User: The target is an Rrf2 family transcriptional regulator from Eubacteriales, possibly just one domain of it.

Target sequence: MKLSTRSRYALEGMLYLAAFGQGGPVPVKEISEATGISTAYLEQIFFLLKKAGLVVTIRGSRGGFLPAKPLSDITAGMVVRAIDGAICPVRCVADPSLCASNRIAVCATRPLWIRVANAISDTLDGMTLESLKNGFLAEREVQKP

Starting 80-residue minibinder: DAEEDKRPEFRKKLEEIEKLLRKLKKEEFKEIRRKALRLAKKILFKLIMMGDPDEDTKEKIEELMKKLYKKKKKDDKEDD

Structure prediction before any mutation:
Amino acid sequence: MKLSTRSRYALEGMLYLAAFGQGGPVPVKEISEATGISTAYLEQIFFLLKKAGLVVTIRGSRGGFLPAKPLSDITAGMVVRAIDGAICPVRCVADPSLCASNRIAVCATRPLWIRVANAISDTLDGMTLESLKNGFLAEREVQKP
Amino acid sequence: DAEEDKRPEFRKKLEEIEKLLRKLKKEEFKEIRRKALRLAKKILFKLIMMGDPDEDTKEKIEELMKKLYKKKKKDDKEDD
Repeated sequence: MKLSTRSRYALEGMLYLAAFGQGGPVPVKEISEATGISTAYLEQIFFLLKKAGLVVTIRGSRGGFLPAKPLSDITAGMVVRAIDGAICPVRCVADPSLCASNRIAVCATRPLWIRVANAISDTLDGMTLESLKNGFLAEREVQKP
Repeated sequence: DAEEDKRPEFRKKLEEIEKLLRKLKKEEFKEIRRKALRLAKKILFKLIMMGDPDEDTKEKIEELMKKLYKKKKKDDKEDD
């Protein structure tokens, strides 16, 4: 399975909003300068994120993007699905009709790939934007019981 | 070839930008100050994204995030 470039860039953009959005809407140009992603590409990504209810747009000269939900309610899985759709290692997991016909080995392994898909989704959905931002700023692990 | 750790370099650049921001408080330097703040946010974001922070980097990030948001929080009632 390969996460798209768009999903990786969407996560970076959302993390920038998580880090710096408390001061108000973040212009796309500011995100572009920090991430190296073109403004045109970020506009496409943020359109999908807005469509998924993860960001809001504020109009005007001081406008930009903000998270649409508390950072604790936005998961990495939500961001990836907003960009790439179902998180599936093979096509037939997302849609059984896409199973390559006449291949017993592919059919016999589909339950395995469903388990992999679920494990990936569970991992990504266990990671909120708040936890990802705070994981860098959290207490040192050597101090955890 | 292992990549060289750039955290000390980024911390030094942030200190230089902090000094510049203190010098540029006058209204006539408003645009230059905004550009310096954006550069500081860019470098700060690079440190956040690198992960696995040493203690000096963690302290610098926490210090700067606190300054950005504590000051912004108190001033948000009166400015943009």

What is the site like?

Model: It is mostly helical. Target L15, Y16, A19, F20, F136 and L137 form a hydrophobic surface, flanked by acidic E12, E30 and E33 and basic R62 and R140. The binder meets it with helices 2 and 3. All structures and binding changes here are computed predictions, not measurements.

User: Edits are to the binder, each design building on the incumbent, the best so far. Take I32K, F45W and I48Y. I32 has no steady contact, F45 rests on target L15, Y16, F20 and A34, and I48 on target F136. Would predicted binding differ?

Model: Yes, it is weaker, with no reliable pose. Enlarging two neighboring interface residues may crowd the site, but no edit is isolated.

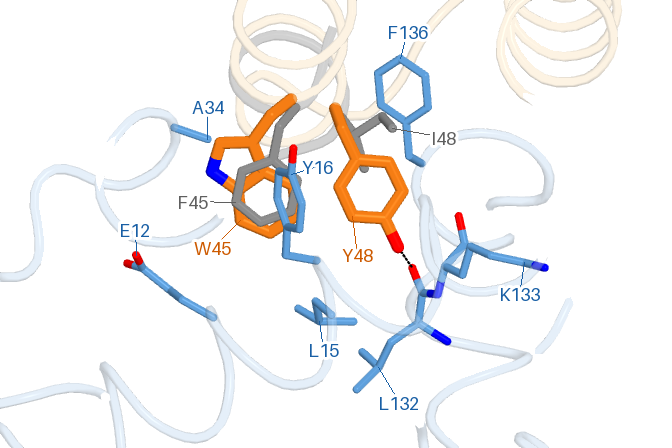
F45W and I48Y near target Y16 and F136, with old side chains gray, new ones orange and target residues blue. Only one of the repeated predictions is pictured each time, with dashes for its possible hydrogen bonds; the text counts only contacts that most of the models share.

User: Next come L47V and Y69F. L47 has no steady contact; Y69 touches target F20 and Q22 and hydrogen-bonds to F20's backbone. Is this design predicted to outperform the incumbent?

Model: No, it underperforms and cannot be placed confidently. Phenylalanine lacks the hydroxyl and valine might disturb the binder's own packing, but the cause is unresolved.

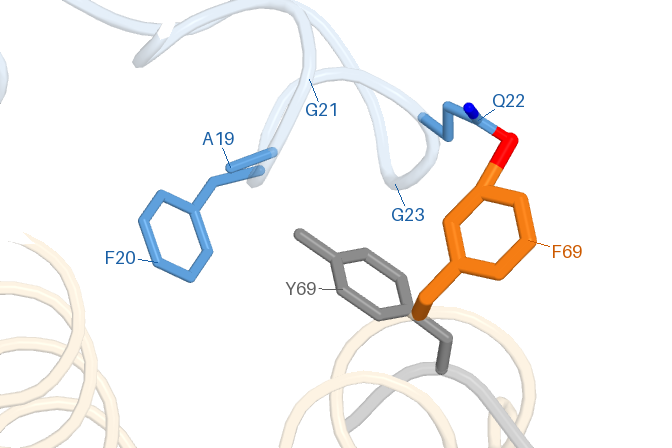
Y69F beside target F20 and Q22.

User: K41 touches target F20 and salt-bridges to E30, K42 lies against target E33 and A34, and F45 covers the hydrophobic surface. True or false: K41Q, K42R and F45E weaken predicted binding.

Model: True, greatly, and no dependable pose emerges. Burying glutamate among hydrophobic residues, near acidic target E12, is a likely cost.

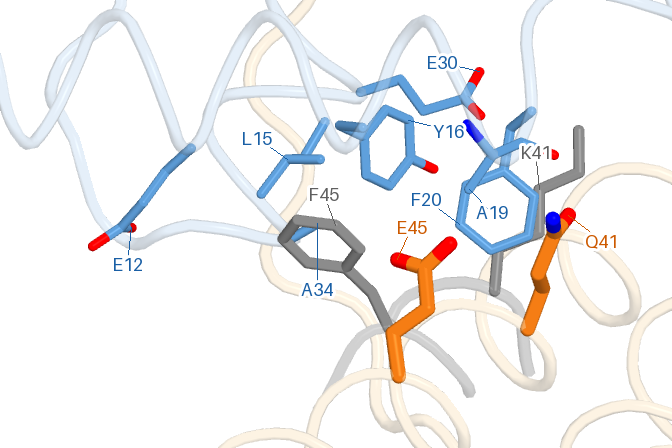
F45E and K41Q laid onto the earlier pose, near target Y16, F20 and E30.

User: Consider R38F, K41P and Y69K. R38 pairs with target E33, K41 with target E30, and Y69 touches target F20. Tell me whether predicted affinity rises or falls.

Model: It falls sharply, and the placement is uncertain. Both salt-bridging side chains are removed, and proline probably disrupts helix 2.

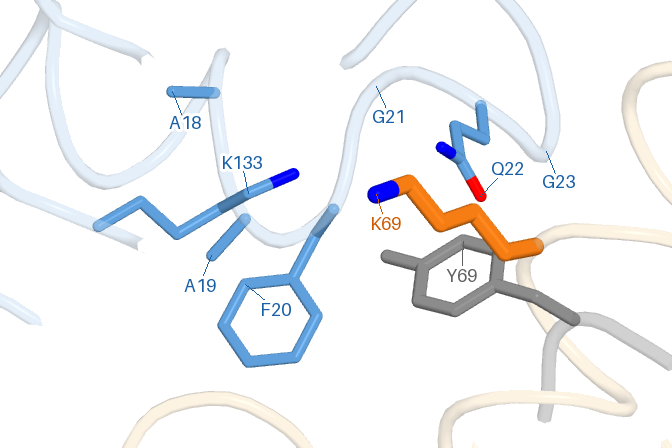
Y69K laid onto the earlier pose, near target F20 and Q22.

User: K30 sits near like-charged target R62, F45 lies on target L15, Y16, F20 and A34, and M65 touches target A19. Predicted verdict on K30P, F45W and M65Y?

Model: Beneficial, so this becomes the incumbent. W45 keeps those contacts, reaches target F136 and hydrogen-bonds to E12. Y65 hydrogen-bonds to the target's A19 backbone and adds F20 and L137. P30 has no steady contact. The pose shifts, with binder M49 leaving target L15 and binder L68 easing off target F20. Large aromatics with polar groups plausibly suit this polar-edged surface, though charge relief may contribute too.

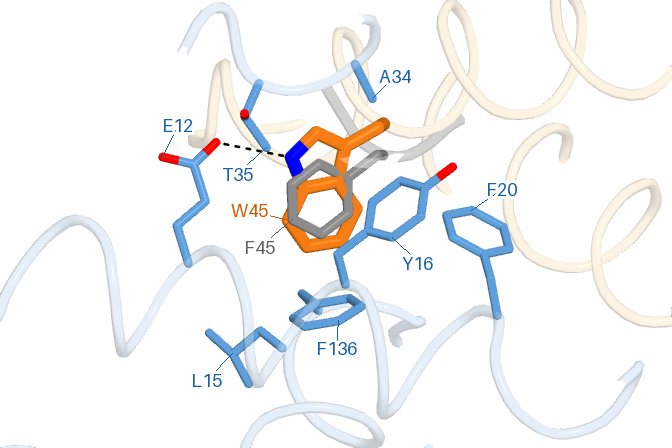
F45W among target E12, Y16, F20 and F136.

User: Binder R34 lies against target R62, and K66 has no steady contact. If the incumbent acquires R34L and K66I, which way would predicted binding move?

Model: Downward, most likely. L34 loses the contact and I66 only grazes target R140. Packing against the target's arginine may matter more than relieving repulsion.

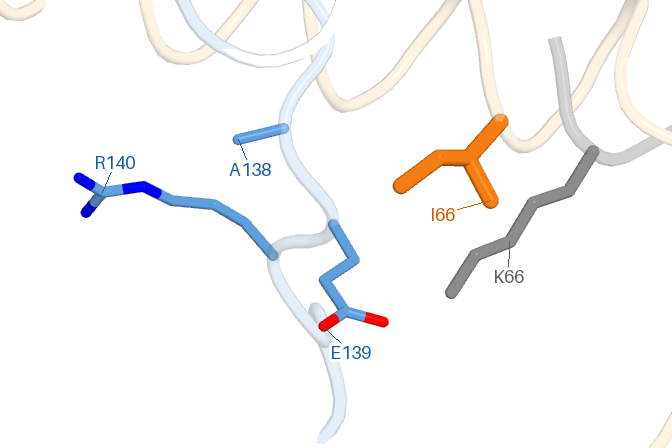
K66I near target A138, E139 and R140.

User: R38 contacts target E30 and E33, I61 touches target L137, and E62 salt-bridges to target R140. Would R38W, I61E and E62I change predicted binding?

Model: Yes, it is much weaker, without a trustworthy pose. Charged partners disappear and a charge arrives beside a leucine; either could hurt.

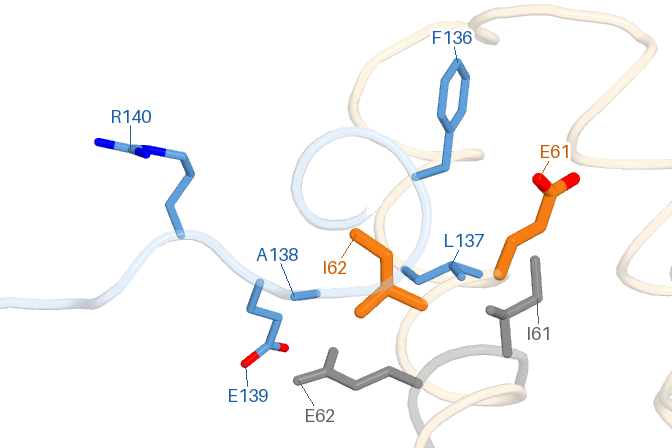
E62I and I61E near target L137 and R140.

User: K42 rests on target E33 and A34, I61 on target L137, and L68 brushes target F20. Does K42R with I61M and L68A outperform the incumbent in the predictions?

Model: No, it underperforms badly and has no convincing pose. The contacts don't explain such a drop, though alanine might leave a cavity within the binder.

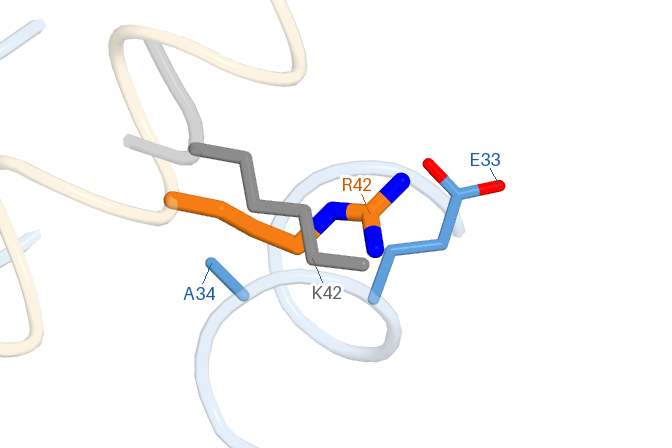
K42R beside target E33 and A34.

User: K42 meets target E33 and A34, L44 touches target F20, and W45 spans the hydrophobic surface. True or false: K42N, L44I and W45K weaken predicted binding.

Model: True, by a wide margin, and the docking is unreliable. As with glutamate, a charged chain at 45 probably cannot replace a broad ring.

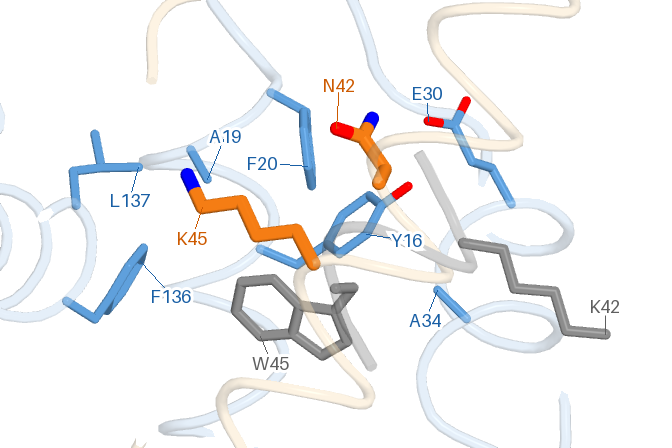
W45K and K42N laid onto the earlier pose, near target Y16, F20 and A34.

User: Now K58Q, Y69M and D76R. K58 touches target A138, Y69 contacts target F20 and Q22 with a backbone hydrogen bond, and D76 has no steady contact. Is affinity predicted to be gained or lost?

Model: Gained, substantially, and all three edits carry forward. Q58 hydrogen-bonds to the target's F136 backbone, M69 keeps the packing without the hydrogen bond, and R76 skims target Q22 and G23. Binder I48 and E62 replace I61 against target L137. Helix 3 may seat better, and the tyrosine's hydrogen bond is evidently dispensable here.

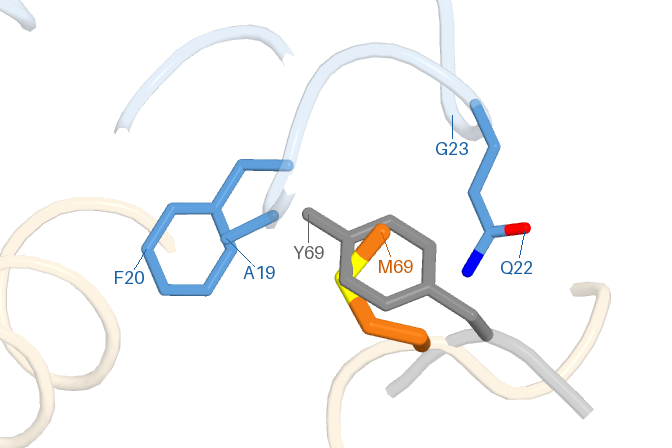
Y69M beside target F20 and Q22.

User: K41 contacts target F20 and E30, K46 grazes target E33 and A34, and I48 sits on target F136 and L137. Predicted verdict on K41W, K46M and I48L?

Model: Strongly detrimental, with no credible pose. Removing lysines beside the target's acidic patch may be responsible, as may reshaping position 48.

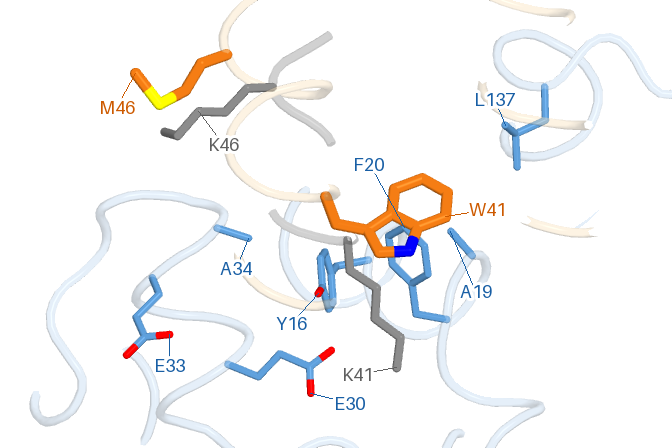
K41W and K46M laid onto the earlier pose, near target F20, E30 and E33.

User: K46 only brushes target E33 and A34, while E59 and D79 have no steady contacts. With K46M, E59S and D79Q, where would predicted binding go?

Model: Far downward, and the pose becomes doubtful. K46M recurs, hinting that its charge matters, but such slight contacts leave the loss unexplained.

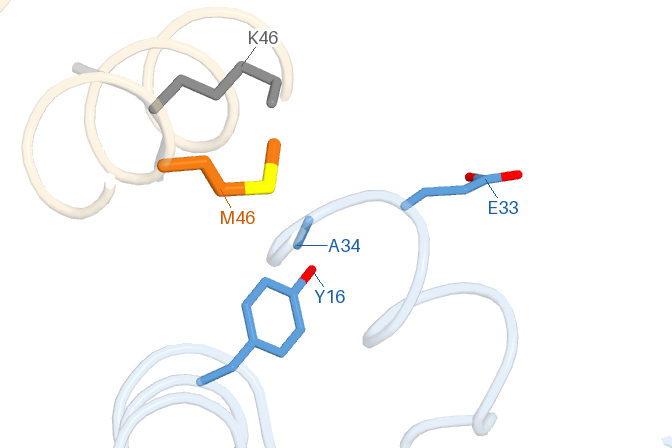
K46M near target E33 and A34.

User: R38 lies against target E30; E55 and D56 have no steady contacts. Would R38S, E55K and D56A alter predicted binding?

Model: Yes, it is far weaker. S38 hydrogen-bonds to target E33, while 55 and 56 stay uninvolved. W45 gains target T35, but L44 loses target F20 and I48 loses target L137. Serine probably lacks the reach and charge this acidic edge favors.

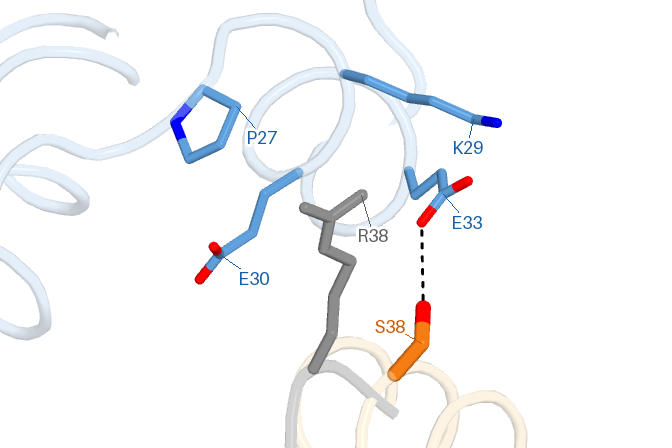
R38S near target E30 and E33.

User: K41 touches target F20 and salt-bridges to E30; E78 has no steady contact. Is K41Q with E78Q predicted to beat the incumbent?

Model: No, it falls well short. Q41 still touches target F20 and hydrogen-bonds to Y16 and E30, but the pose shifts. With Q78 uninvolved, the likeliest reading is that neutral hydrogen bonds cannot replace the salt bridge.

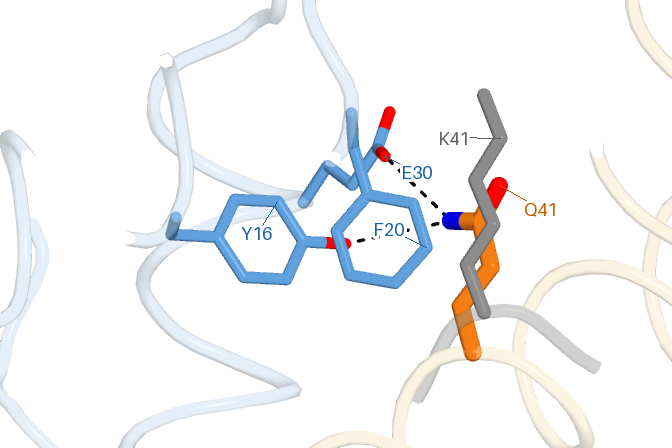
K41Q among target Y16, F20 and E30.

User: K42 touches target E33 and A34, Y65 contacts target A19, F20 and L137, and E78 has no steady partner. True or false: K42L, Y65T and E78Q weaken predicted binding.

Model: True, severely, leaving no secure pose. Threonine is probably too short to bridge those residues, and leucine offers target E33 no charge.

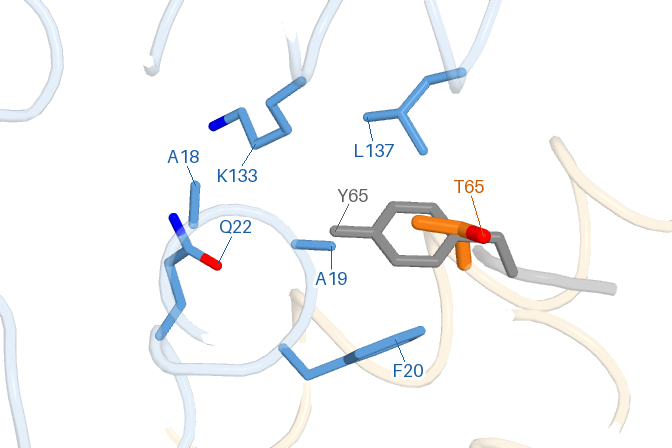
Y65T near target A19, F20 and L137.

User: R38 rests on target E30, E62 on target L137 and A138, and D79 has no steady contact. Tell me whether R38S, E62R and D79N gain or lose predicted affinity.

Model: They lose a great deal. S38 again hydrogen-bonds to target E33, and I48 again leaves target L137. The binder's new R62 merely skims target L137 and E139, and N79 stays uninvolved. The repetition casts suspicion on R38S without isolating it.

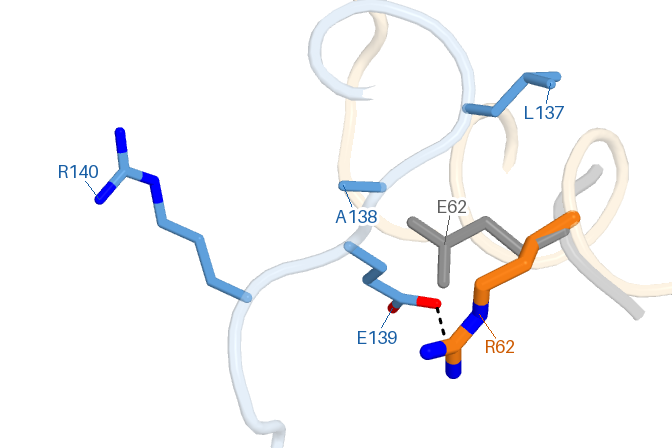
E62R near target L137, A138 and E139.

User: Neither R34 nor K72 has a steady target contact in the incumbent. Predicted verdict on R34Y and K72I?

Model: Beneficial, making this the incumbent. Y34 lies against target R62, and I72 against target G23. Binder K41, K73 and R76 add packing on target E30, Q22 and G24, respectively. An aromatic ring can pair with arginine in a way leucine cannot, and glycine allows close approach, so either edit could help.

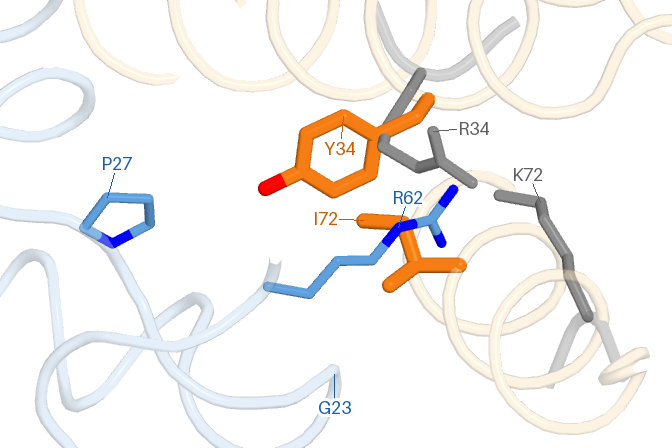
R34Y and K72I near target R62 and G23.

User: Binder E31 and E55 have no steady contacts. If the incumbent acquires E31D and E55K, which direction would predicted binding move?

Model: Probably nowhere, so the incumbent stays. D31 just grazes target R62 and K55 finds no partner, consistent with peripheral positions.

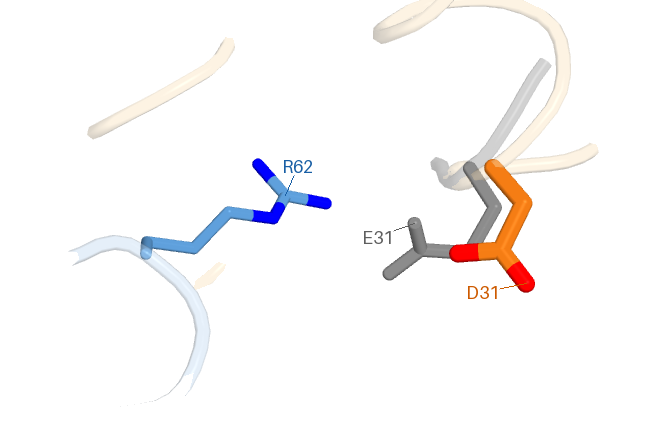
E31D near target R62.

User: I48 sits on target F136 and L137, and E55 has no steady contact. Would I48Y with E55K change predicted binding?

Model: Yes, it is much weaker. Y48 keeps both contacts, K55 has none, and W45 gains target T35. However, Y34 loses target R62, and K42 loses target E33 and A34. Since E55K looked tolerable alongside E31D, the bulky tyrosine is the likelier cause, perhaps levering helix 2 away.

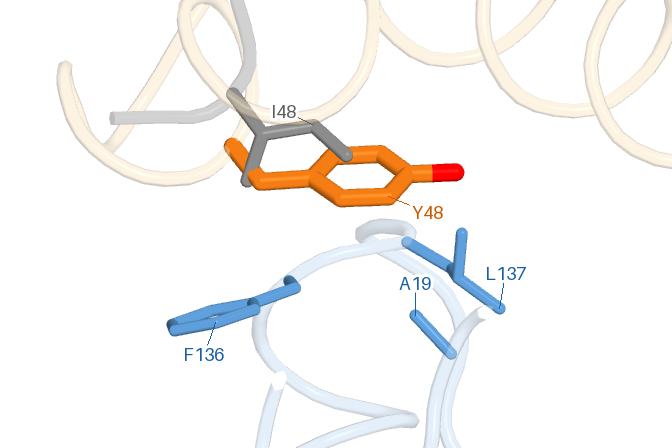
I48Y beside target F136 and L137.

User: Which design is best overall?

Model: The one carrying K30P, R34Y, F45W, K58Q, M65Y, Y69M, K72I and D76R. Its modelled interface is confident, and its predicted binding far exceeds the starting design's.

Final sequence: DAEEDKRPEFRKKLEEIEKLLRKLKKEEFPEIRYKALRLAKKILWKLIMMGDPDEDTQEKIEELYKKLMKKIKKDRKEDD

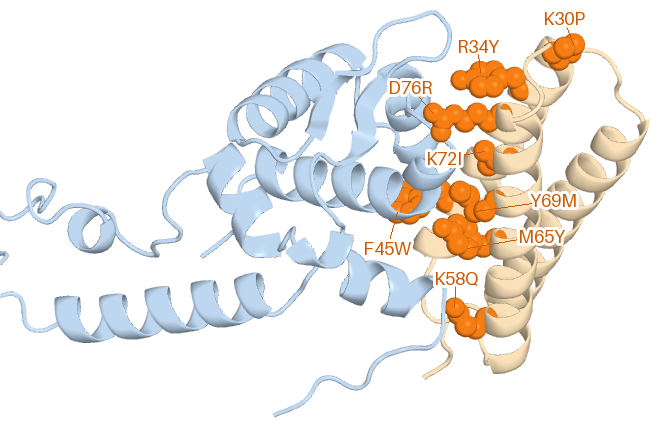
The final complex, target pale blue and binder pale orange, with side chains that differ from the start as orange spheres.

User: What does this target want from a binder?

Model: The predictions favor large, hydrogen-bonding aromatics at the center: W45 across target L15, Y16, F20 and F136, bonding to E12, and Y65 over target A19, F20 and L137. Beside them, L44 and M69 cover target F20, and compact I48 fits target F136 and L137.

They also favor long, positive side chains at binder 38, 41 and 42, facing target E30 and E33. At the edges, Y34 and D75 meet target R62, Q58 bonds to the target's F136 backbone, E62 rests on target L137 and A138, and I72 on target G23.

They disfavor charge at 45, tyrosine at 48, a short side chain at 65, and removing the positive charges facing the acidic patch. Because edits came in groups, each individual preference remains an inference.